# Mutating an antibody Fv against a Bacillaceae biotin-requiring enzyme

Target, a biotin-requiring enzyme from Bacillaceae, possibly a single domain: MFQKIHEVSSFEQGKIAEVYVKPLEYVYEWEPLFTIQTENGSLAKVHVGASGIIKDIHVTAGETIKADTVLAVIEDDLKLSGSD

Starting Fv: VH: QVQLPESGPRLVKPSETLSLTCSVSGESISSGSYLWTWIRQHPGKGLEWIGNILDDGSTHYSPSLKTRLTISIDTSKNQFYLRLNSATAADTAVYYCARFFLQSGGLLYPDLNGVVWGQGTTVTVSS VL: DIVMTQSPLSLPVTPGEPASISCRSSQSDPNDKLSKFIDWYLQKPGQSPQLLIYLLSNRASGVPDRFSGSGSGTYFTLKISRVEAEDVGVYYCMQDYRLPYTFGQGTKVEIK

Modelled complex:
């Protein structure tokens, strides 16, 4: 079985408020990875629907991002939700 | 204005299936921006998260309920559903459906200002 | 599961005075991430819960500035700087860091 790679991206533009993960860290399904401050000043959480290892982080706190900017890359460990 | 009325039988016999419907009005359930959620409140006690469903059918279930639990969605009827098999008295509660807002873009971003709750429906499990 | 434990469970208050509710988590995580994802809800009598505070310390839209949230590690606090009669109800802390999402048992705030 090959490993599945997930790119975590943003639909909307904004500013990275906080980064909660680092390379090689294990993350659980639905764990928040970032917060983004939108143009309205609201904060939004960024999740991913898979568990696995952070392969790369492409952004830092304070960085302005555009729509569809890739924020992180995760290597899926293929564990299913509710299988643990 | 978005509303999330819950409906279903108010009395369920032990060992039978508890079934509820959340009917979404005021917006499309298939917008892709929301977690559709069931939460219950036991008599005189606090809130318990049951599970979520997204419009693509993917689910998250509470581990304590997952063996008896099915959450499903019908985007053509603008509804999502709760089924809890093998009901016991411990399942007596007020059941809420709720919507957690997410931003679109291929990844789920909750809108923490946009949580909407239904009115709640009481379900009693009793012989 | 991360268990959230509130104190006190009942809080009689006098309008005009400050009030404080604490919430503790059964676990912490490396790098103290859990504390960043604490929300507070208020359930007024006969109503559904409503969001007050999200991401530990941010007020939801329309929430008065007399409400504030703070905390770190496994200990979190909701403060009301000057209680008003409309603030009665049951307050819940919630963690939305890891599934399953879990609530505290609630703190009933009522006028003495």
């Amino acid at each position: 079985m090959f490993q599945k790679i997930h790119e975590v991206s943003s639909f909307e533009q904004g500013k990275i408020a906080e980064v909660y993960v680092k390379p090689l860290e294990y993350v659980y399904e639905w764990e928040p990875l970032f917060t983004i401050q939108t143009e309205n000043g609201s904060l939004a959480k960024v999740h991913v629907g898979a568990s696995g290892i952070i392969k790369d982080i492409h952004v830092t706190a304070g960085e302005t991002i555009k729509a569809d900017t890739v924020l992180a890359v995760i290597e899926d460990d293929l564990k299913l939700s509710g299988s643990d | 204005q978005v509303q999330l009325p819950e409906s279903g039988p108010r009395l369920v016999k032990p060992s039978e299936t508890l079934s509820l419907t959340c009917s979404v009005s005021g917006e499309s359930i298939s917008s892709g921006s929301y977690l559709w959620t069931w939460i219950r409140q036991h008599p005189g006690k606090g809130l318990e998260w049951i599970g979520n469903i997204l419009d693509d059918g993917s689910t998250h279930y509470s581990p304590s309920l997952k063996t008896r639990l099915t959450i499903s969605i019908d985007t053509s009827k603008n509804q999502f559903y709760l089924r809890l098999n093998s009901a016991t008295a411990a399942d007596t509660a007020v059941y809420y459906c709720a919507r957690f807002f997410l931003q679109s873009g291929g990844l789920l971003y909750p809108d923490l200002n946009g949580v909407v709750w239904g009115q709640g429906t009481t379900v009693t499990v009793s012989s | 599961d991360i268990v959230m434990t509130q104190s006190p469970l009942s809080l009689p208050v006098t309008p005009g005075e400050p009030a404080s509710i604490s919430c503790r988590s059964s676990q912490s995580d490396p790098n103290d991430k859990l504390s960043k994802f604490i929300d507070w809800y208020l359930q007024k009598p006969g109503q559904s819960p409503q969001l007050l505070i999200y991401l530990l310390s941010n007020r939801a839209s329309g929430v008065p500035d007399r409400f504030s949230g703070s905390g770190s590690g496994t200990y979190f606090t909701l403060k009301i700087s000057r209680v008003e009669a409309e603030d009665v109800g049951v307050y819940y802390c919630m963690q939305d860091y890891r599934l399953p999402y879990t609530f505290g048992q609630g703190t009933k705030v009522e006028i003495k």

Binder residues are marked VH or VL, and unmarked residues belong to the target. Numbering is sequential along each chain and follows no antibody scheme.

The site mixes exposed hydrophobic side chains with charges. In the starting complex, W30 lies among VH L35, H60 and L108 and VL L99 and Y101. VL F37 rests against Y20, P32 and K45. Salt bridges join VL K33 to E25 and E31, VL R98 to E31, and VL D96 to K45. CDR-H3 also reaches F11, A44 and K45.

Every structure and effect reported here is a computational prediction, and none is measured.

## 1. VH L108M

With VH L108M in the binder, predicted binding stays about flat. The CDR-H3 leucine lies against W30, whereas the methionine only grazes A44, and VH L35 also loses W30. The contacts do not explain why this costs so little. The starting design remains the running best.

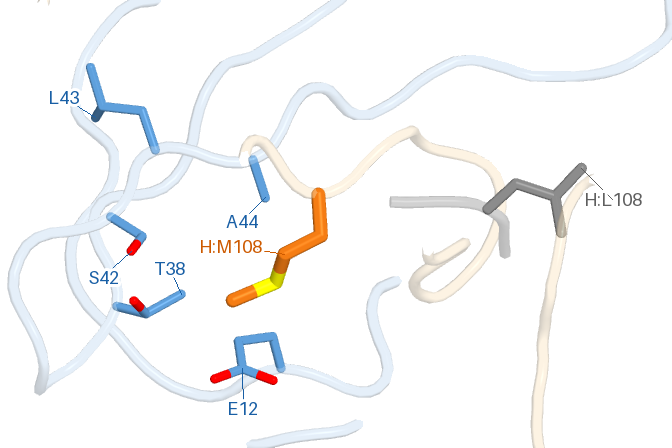
VH L108M near target E12, L43 and A44, with the old binder overlaid on the new pose, the old side chain gray, the new one orange and target residues blue. In every panel, a dashed line is a polar contact in that particular model; some don't hold up in repeat predictions, and the text doesn't count them.

## 2. VH F100Y, L108M and P110I

The predicted effect of VH F100Y, L108M and P110I on binding is favorable. VH M108 and I110 both pack against W30 and H47, and they form backbone hydrogen bonds with H47 and K45, respectively. The old proline only brushes A44, and neither residue at VH 100 makes steady contact.

Replacing proline frees a backbone NH and may let CDR-H3 pair with the target strand, though no mutation is isolated as the cause. All three enter the running best.

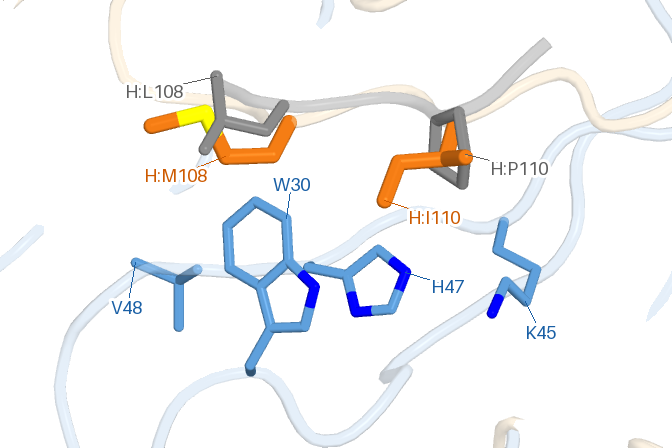
VH L108M and P110I with target W30, K45 and H47.

## 3. VH I110M and VL F37L

Computationally, the mutant carrying VH I110M and VL F37L binds comparably to the running best. The methionine keeps the backbone bond to K45 but leaves W30 and H47, while the leucine retains the phenylalanine's partners. New packing by VH L102 and L112 may offset hydrogen bonds lost by VL K33 and Y97. Neither mutation is kept.

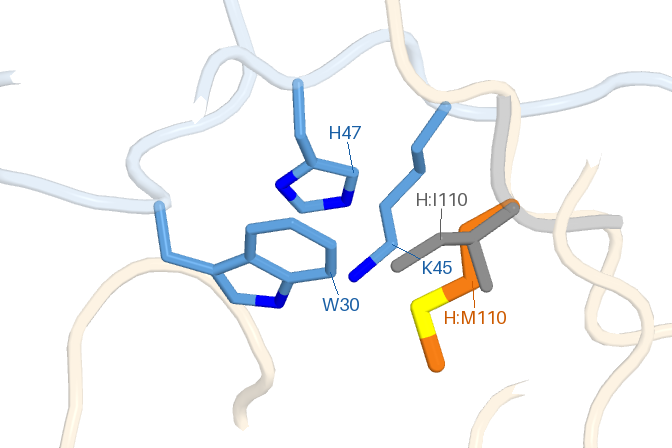
VH I110M with target W30, K45 and H47.

## 4. VL K33L and L55Y

The VL K33L and L55Y mutant is predicted to bind far worse. Its placement on the target is too uncertain to read contacts from. Leucine cannot replace the lysine's salt bridges to E25 and E31, and tyrosine may crowd T35, L43 and K45, so either could contribute. The running best stands.

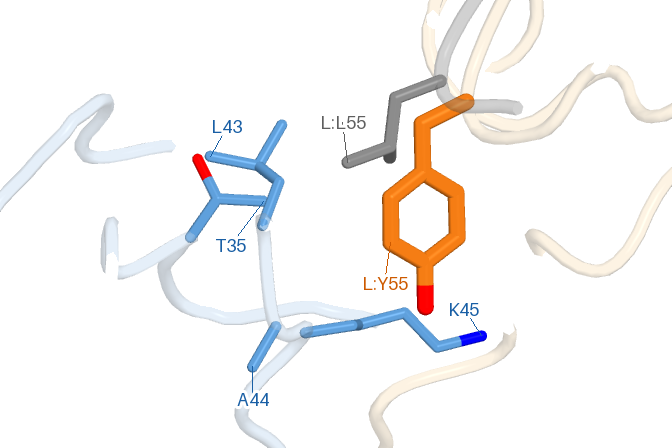
VL L55Y with target T35, L43 and K45.

## 5. VH H60F and VL K33P

If VH H60F and VL K33P are applied, predicted binding goes down. The phenylalanine in CDR-H2 still meets W30. The proline in CDR-L1 touches Y20 but gives up the lysine's hydrogen bond and salt bridges, and VL Y101 loses its bond to W30. These polar losses plausibly explain the decline, and both mutations are dropped.

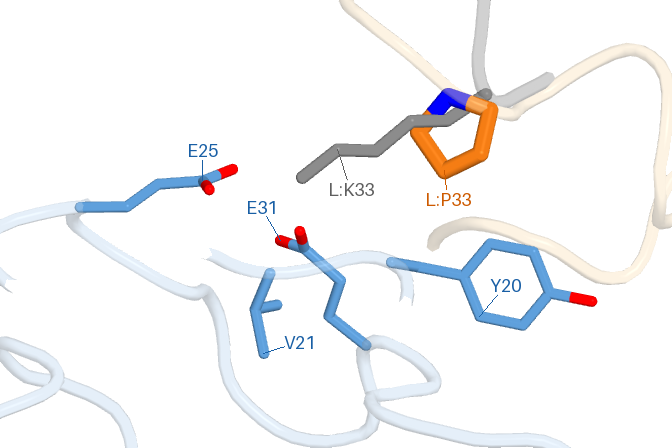
VL K33P with target Y20, E25 and E31.

## 6. VH G105S

VH G105S has a favorable effect on predicted binding. Serine packs against F11, which glycine hardly reaches, and the pose shifts. VH L107 moves from V8 to H6, VH L102 gains W30, and VH H60 hydrogen-bonds to E29. VH M108 gives up W30 and its backbone bond to H47.

Serine is less flexible than glycine and may favor a different seating of the whole loop. This mutant becomes the running best.

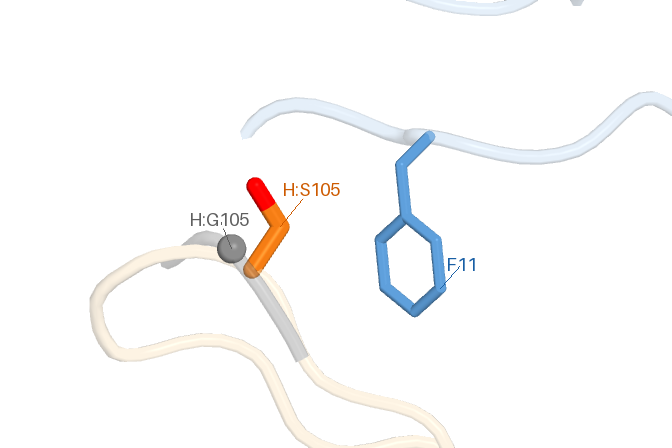
VH G105S with target F11.

## 7. VH S105P and VL N31R

Computationally, the binder with VH S105P and VL N31R binds less well than the running best. The proline loses F11, as does VH Q103. Where the asparagine only skims K22, the arginine bonds to E25 and the Y20 backbone, but also brings its positive charge beside K22. Repulsion and lost packing may outweigh the new bonds. Neither is kept.

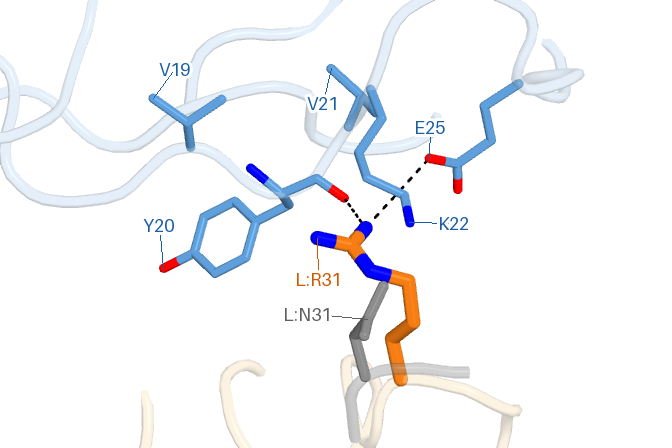
VL N31R with target Y20, K22 and E25.

## 8. VL F37H, Y97A and Y101W

The VL F37H, Y97A and Y101W mutant is expected to bind worse. Histidine keeps the contacts with Y20, P32 and K45. Alanine loses the hydrogen bond to E31 and most of the packing there, and tryptophan touches W30 without the tyrosine's hydrogen bond. Removing the tyrosine hydroxyls may be part of the cost. The running best is unchanged.

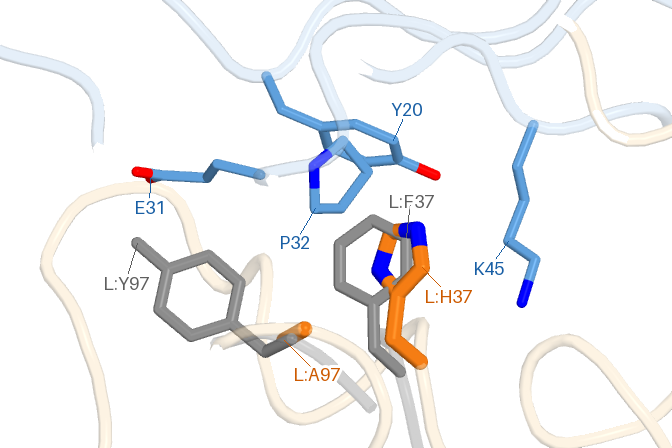
VL F37H and Y97A with target Y20, E31, P32 and K45.

## 9. VH N113Q

If VH N113Q is applied, predicted binding falls sharply. The asparagine hydrogen-bonds to the L43 backbone, whereas the glutamine lies against S42. The pose shifts, undoing the contacts of VH H60 with E29, VH L102 with W30 and VH L107 with H6. Both side chains end in an amide, so the extra methylene probably puts that group out of position. Asparagine stays.

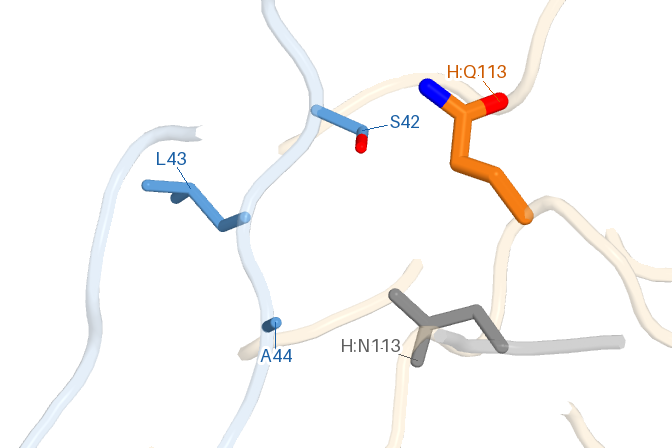
VH N113Q with target S42, L43 and A44.

## 10. VH L107F and M108L

The computed effect of VH L107F and M108L on binding is strongly unfavorable. VH 107 leaves H6 and its backbone bond with G49 for the stretch from V8 to F11. VH 108 leaves the hydrophobic patch of V8, V46 and L71 for W30 and H47.

In the shifted pose, VH L108 takes over the H47 backbone bond from VH Y109, and VH D111 loses its backbone bond to K45. The loop appears to slip along the target strand. Both mutations are discarded.

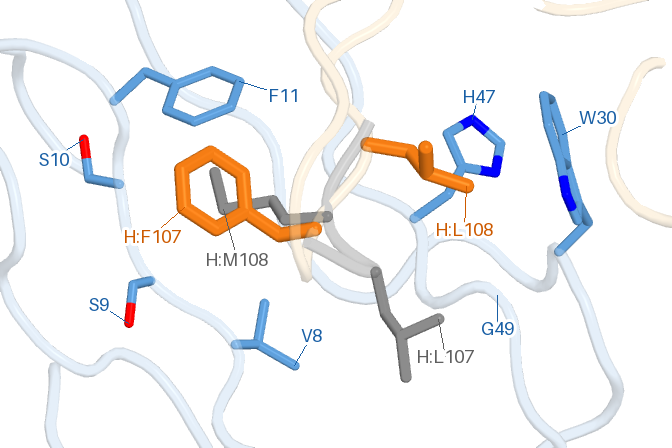
VH L107F and M108L with target V8, F11, W30, H47 and G49.

## 11. VH Y109G and D111N, VL F37W

Computationally, the mutant carrying VH Y109G, VH D111N and VL F37W binds far less well than the running best. Glycine loses the W30 packing and the backbone bond to H47. Asparagine lies against A44, without the aspartate's salt bridge or backbone bond to K45. Tryptophan extends to T35 and H47 as the pose shifts, but this apparently cannot replace the strand pairing. None is carried forward.

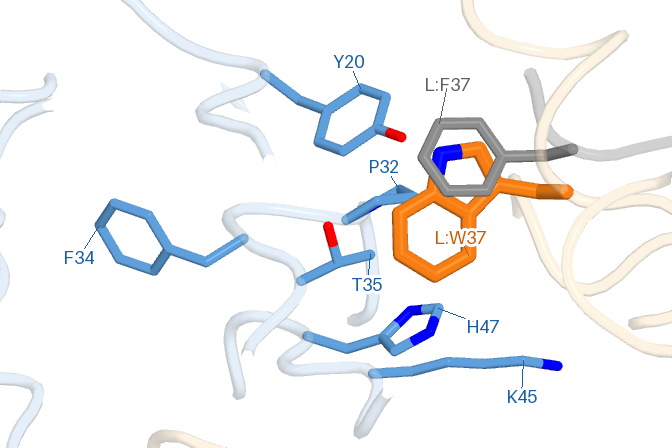
VL F37W with target Y20, P32, T35, K45 and H47.

## 12. VH Q103R and G114E

The VH Q103R and G114E mutant is predicted to bind better. Arginine keeps the glutamine's packing against F11 and turns its E12 contact into a salt bridge. VH 114 has no steady contact before or after. Elsewhere, VH I110 gains I36 and VL K33 loses E31. The new charge pair is a likely contributor, although the glutamate could act indirectly. Both join the running best.

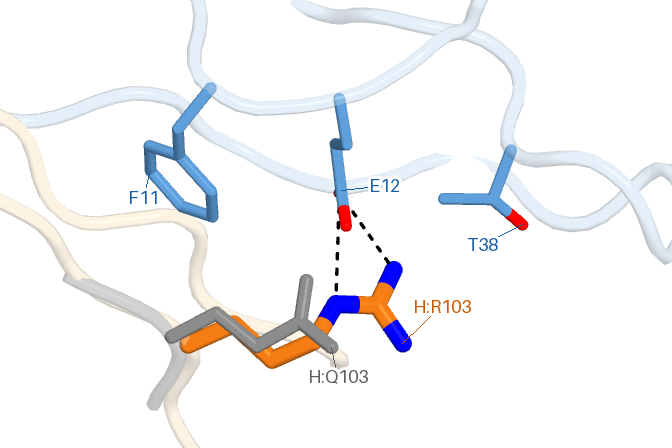
VH Q103R with target F11, E12 and T38.

## 13. VL L55V and D96I

With VL L55V and D96I applied, predicted binding stays roughly level. The shorter valine keeps L43 and K45 but loses T35, and isoleucine replaces the K45 salt bridge with packing. A new hydrogen bond from VH N113 to K45 and contact between VL Y54 and L43 may compensate. The running best stays as it is.

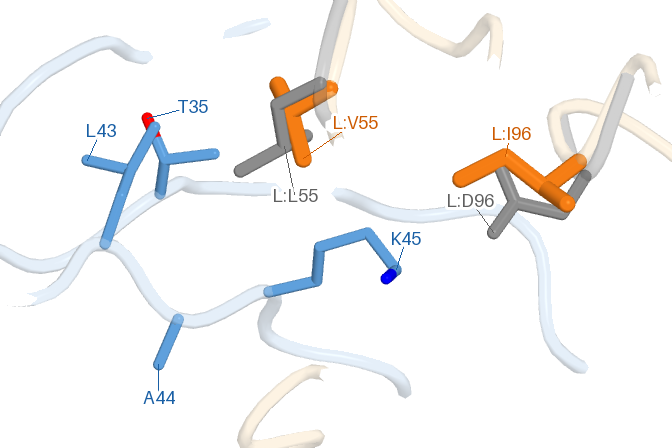
VL L55V and D96I with target T35, L43 and K45.

## 14. VH I110W, VL F37N and D96L

Together, VH I110W, VL F37N and VL D96L have a very unfavorable effect on modelled binding. None of the new residues holds a steady contact. The isoleucine's packing on F11, E12 and I36 disappears, as does the phenylalanine's on Y20, P32 and K45. K45 also loses its salt bridges to VL 96 and VH D111. Tryptophan may be too bulky and asparagine too polar for these surfaces. All three are dropped.

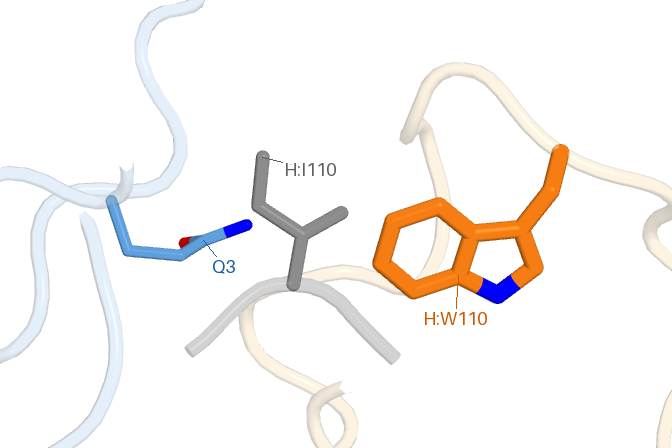
VH I110W with target Q3, the old binder overlaid on the new pose.

## 15. VH M108L

Computationally, VH M108L alone binds about as well as the running best. Leucine loses S10 but keeps V8, F11, V46 and L71, so this patch seems to accept either hydrophobic side chain. That points to VH L107F, or the combination, as the problem in mutant 10, although the background has since changed. Methionine is retained.

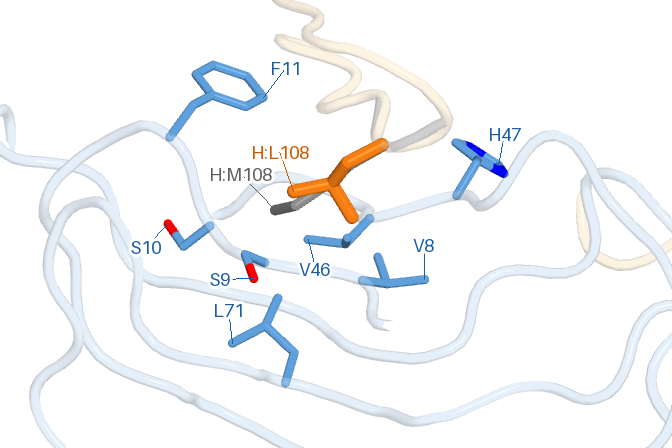
VH M108L with target V8, S10, F11, V46 and L71.

## 16. VH S105N and I110P, VL Y97L

The mutant with VH S105N, VH I110P and VL Y97L is predicted to bind much worse. Asparagine keeps F11 and adds a bond to the S9 backbone, and leucine keeps P32. Proline abandons F11, E12 and I36 and only skims K45 and V46. Its lost packing and constrained backbone are plausible causes, though not tested separately. The running best holds.

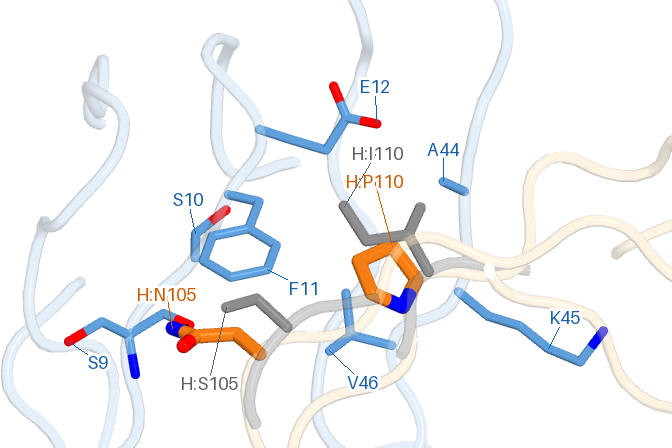
VH S105N and I110P with target S9, F11, E12, K45 and V46.

## 17. VH Y61Q and R103W

If VH Y61Q and R103W are applied, predicted binding drops steeply. VH 61 loses only a glancing contact with S83. Tryptophan still meets F11 but cannot form the E12 salt bridge, while VH M108 loses L71 and VH I110 loses F11. The ring may disturb neighboring packing as well as removing the charge. Neither mutation is kept.

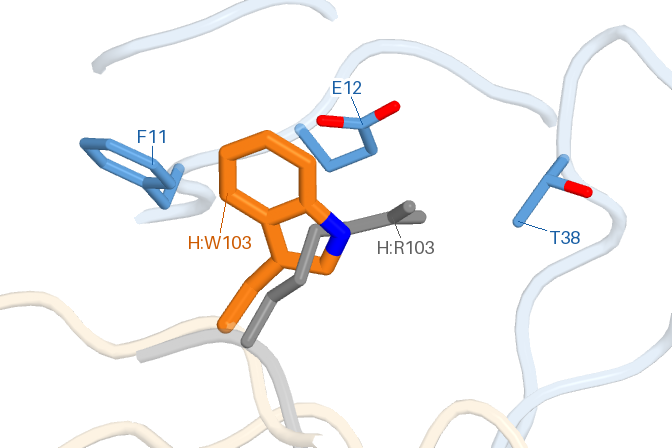
VH R103W with target F11, E12 and T38.

## 18. VH R103Y, S104K and Y109F

The predicted effect of VH R103Y, S104K and Y109F on binding is unfavorable. Tyrosine trades F11 and the E12 salt bridge for S9 and a bond to the V8 backbone. Lysine loses the serine's faint touch on F11, while phenylalanine preserves the W30 packing and H47 backbone bond. VH M108 and I110 also lose F11, suggesting that the cost lies around F11 and E12. None is adopted.

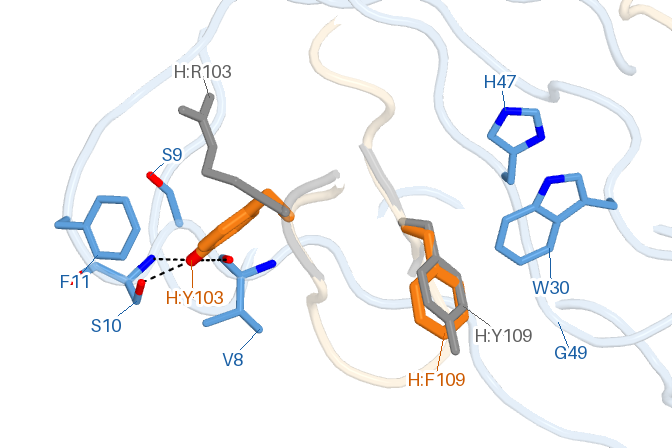
VH R103Y and Y109F with target V8, S9, F11, W30 and H47.

## The resulting design

The overall best is mutant 12, which carries VH F100Y, Q103R, G105S, L108M, P110I and G114E, all in CDR-H3. It is predicted to bind far better than the start, and its interface is modelled with confidence.

Final Fv: VH: QVQLPESGPRLVKPSETLSLTCSVSGESISSGSYLWTWIRQHPGKGLEWIGNILDDGSTHYSPSLKTRLTISIDTSKNQFYLRLNSATAADTAVYYCARYFLRSSGLMYIDLNEVVWGQGTTVTVSS VL: DIVMTQSPLSLPVTPGEPASISCRSSQSDPNDKLSKFIDWYLQKPGQSPQLLIYLLSNRASGVPDRFSGSGSGTYFTLKISRVEAEDVGVYYCMQDYRLPYTFGQGTKVEIK

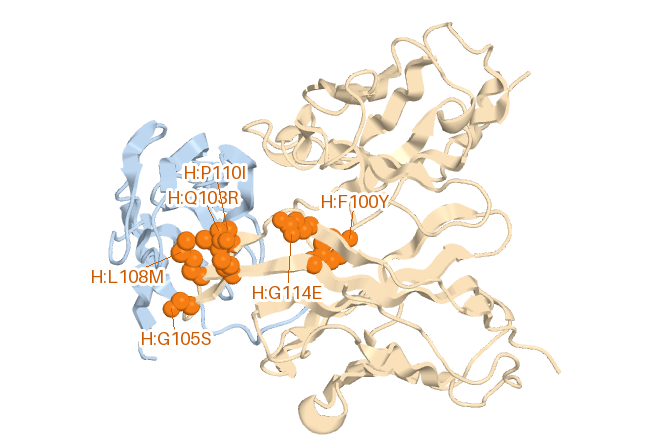
The whole final complex, with the target pale blue, the binder pale orange and side chains that differ from the start as orange spheres.

## What this target wants

The predictions favor a CDR-H3 that runs along the target strand, with backbone bonds from VH L107 to G49, VH Y109 to H47 and VH D111 to K45. Asparagine at VH 113 adds a bond to the L43 backbone, and even glutamine is a poor substitute.

Beside that strand, they favor methionine or leucine at VH 108 for V8, V46 and L71, and isoleucine at VH 110 for F11 and I36. Serine is preferred to glycine at VH 105, and arginine at VH 103 suits F11 and the acidic E12.

The best model also surrounds W30 with leucines and aromatic residues, places VL F37 against Y20 and P32, and pairs VL K33 and R98 with E25 and E31. The VL D96 salt bridge appears replaceable.

The predictions disfavor mutants that break the strand pairing, put large aromatics at VH 103, 107 or 110, put proline at VH 105 or 110, or remove the lysine at VL 33. Those substitutions are all tested in combinations, so their individual costs remain inferred.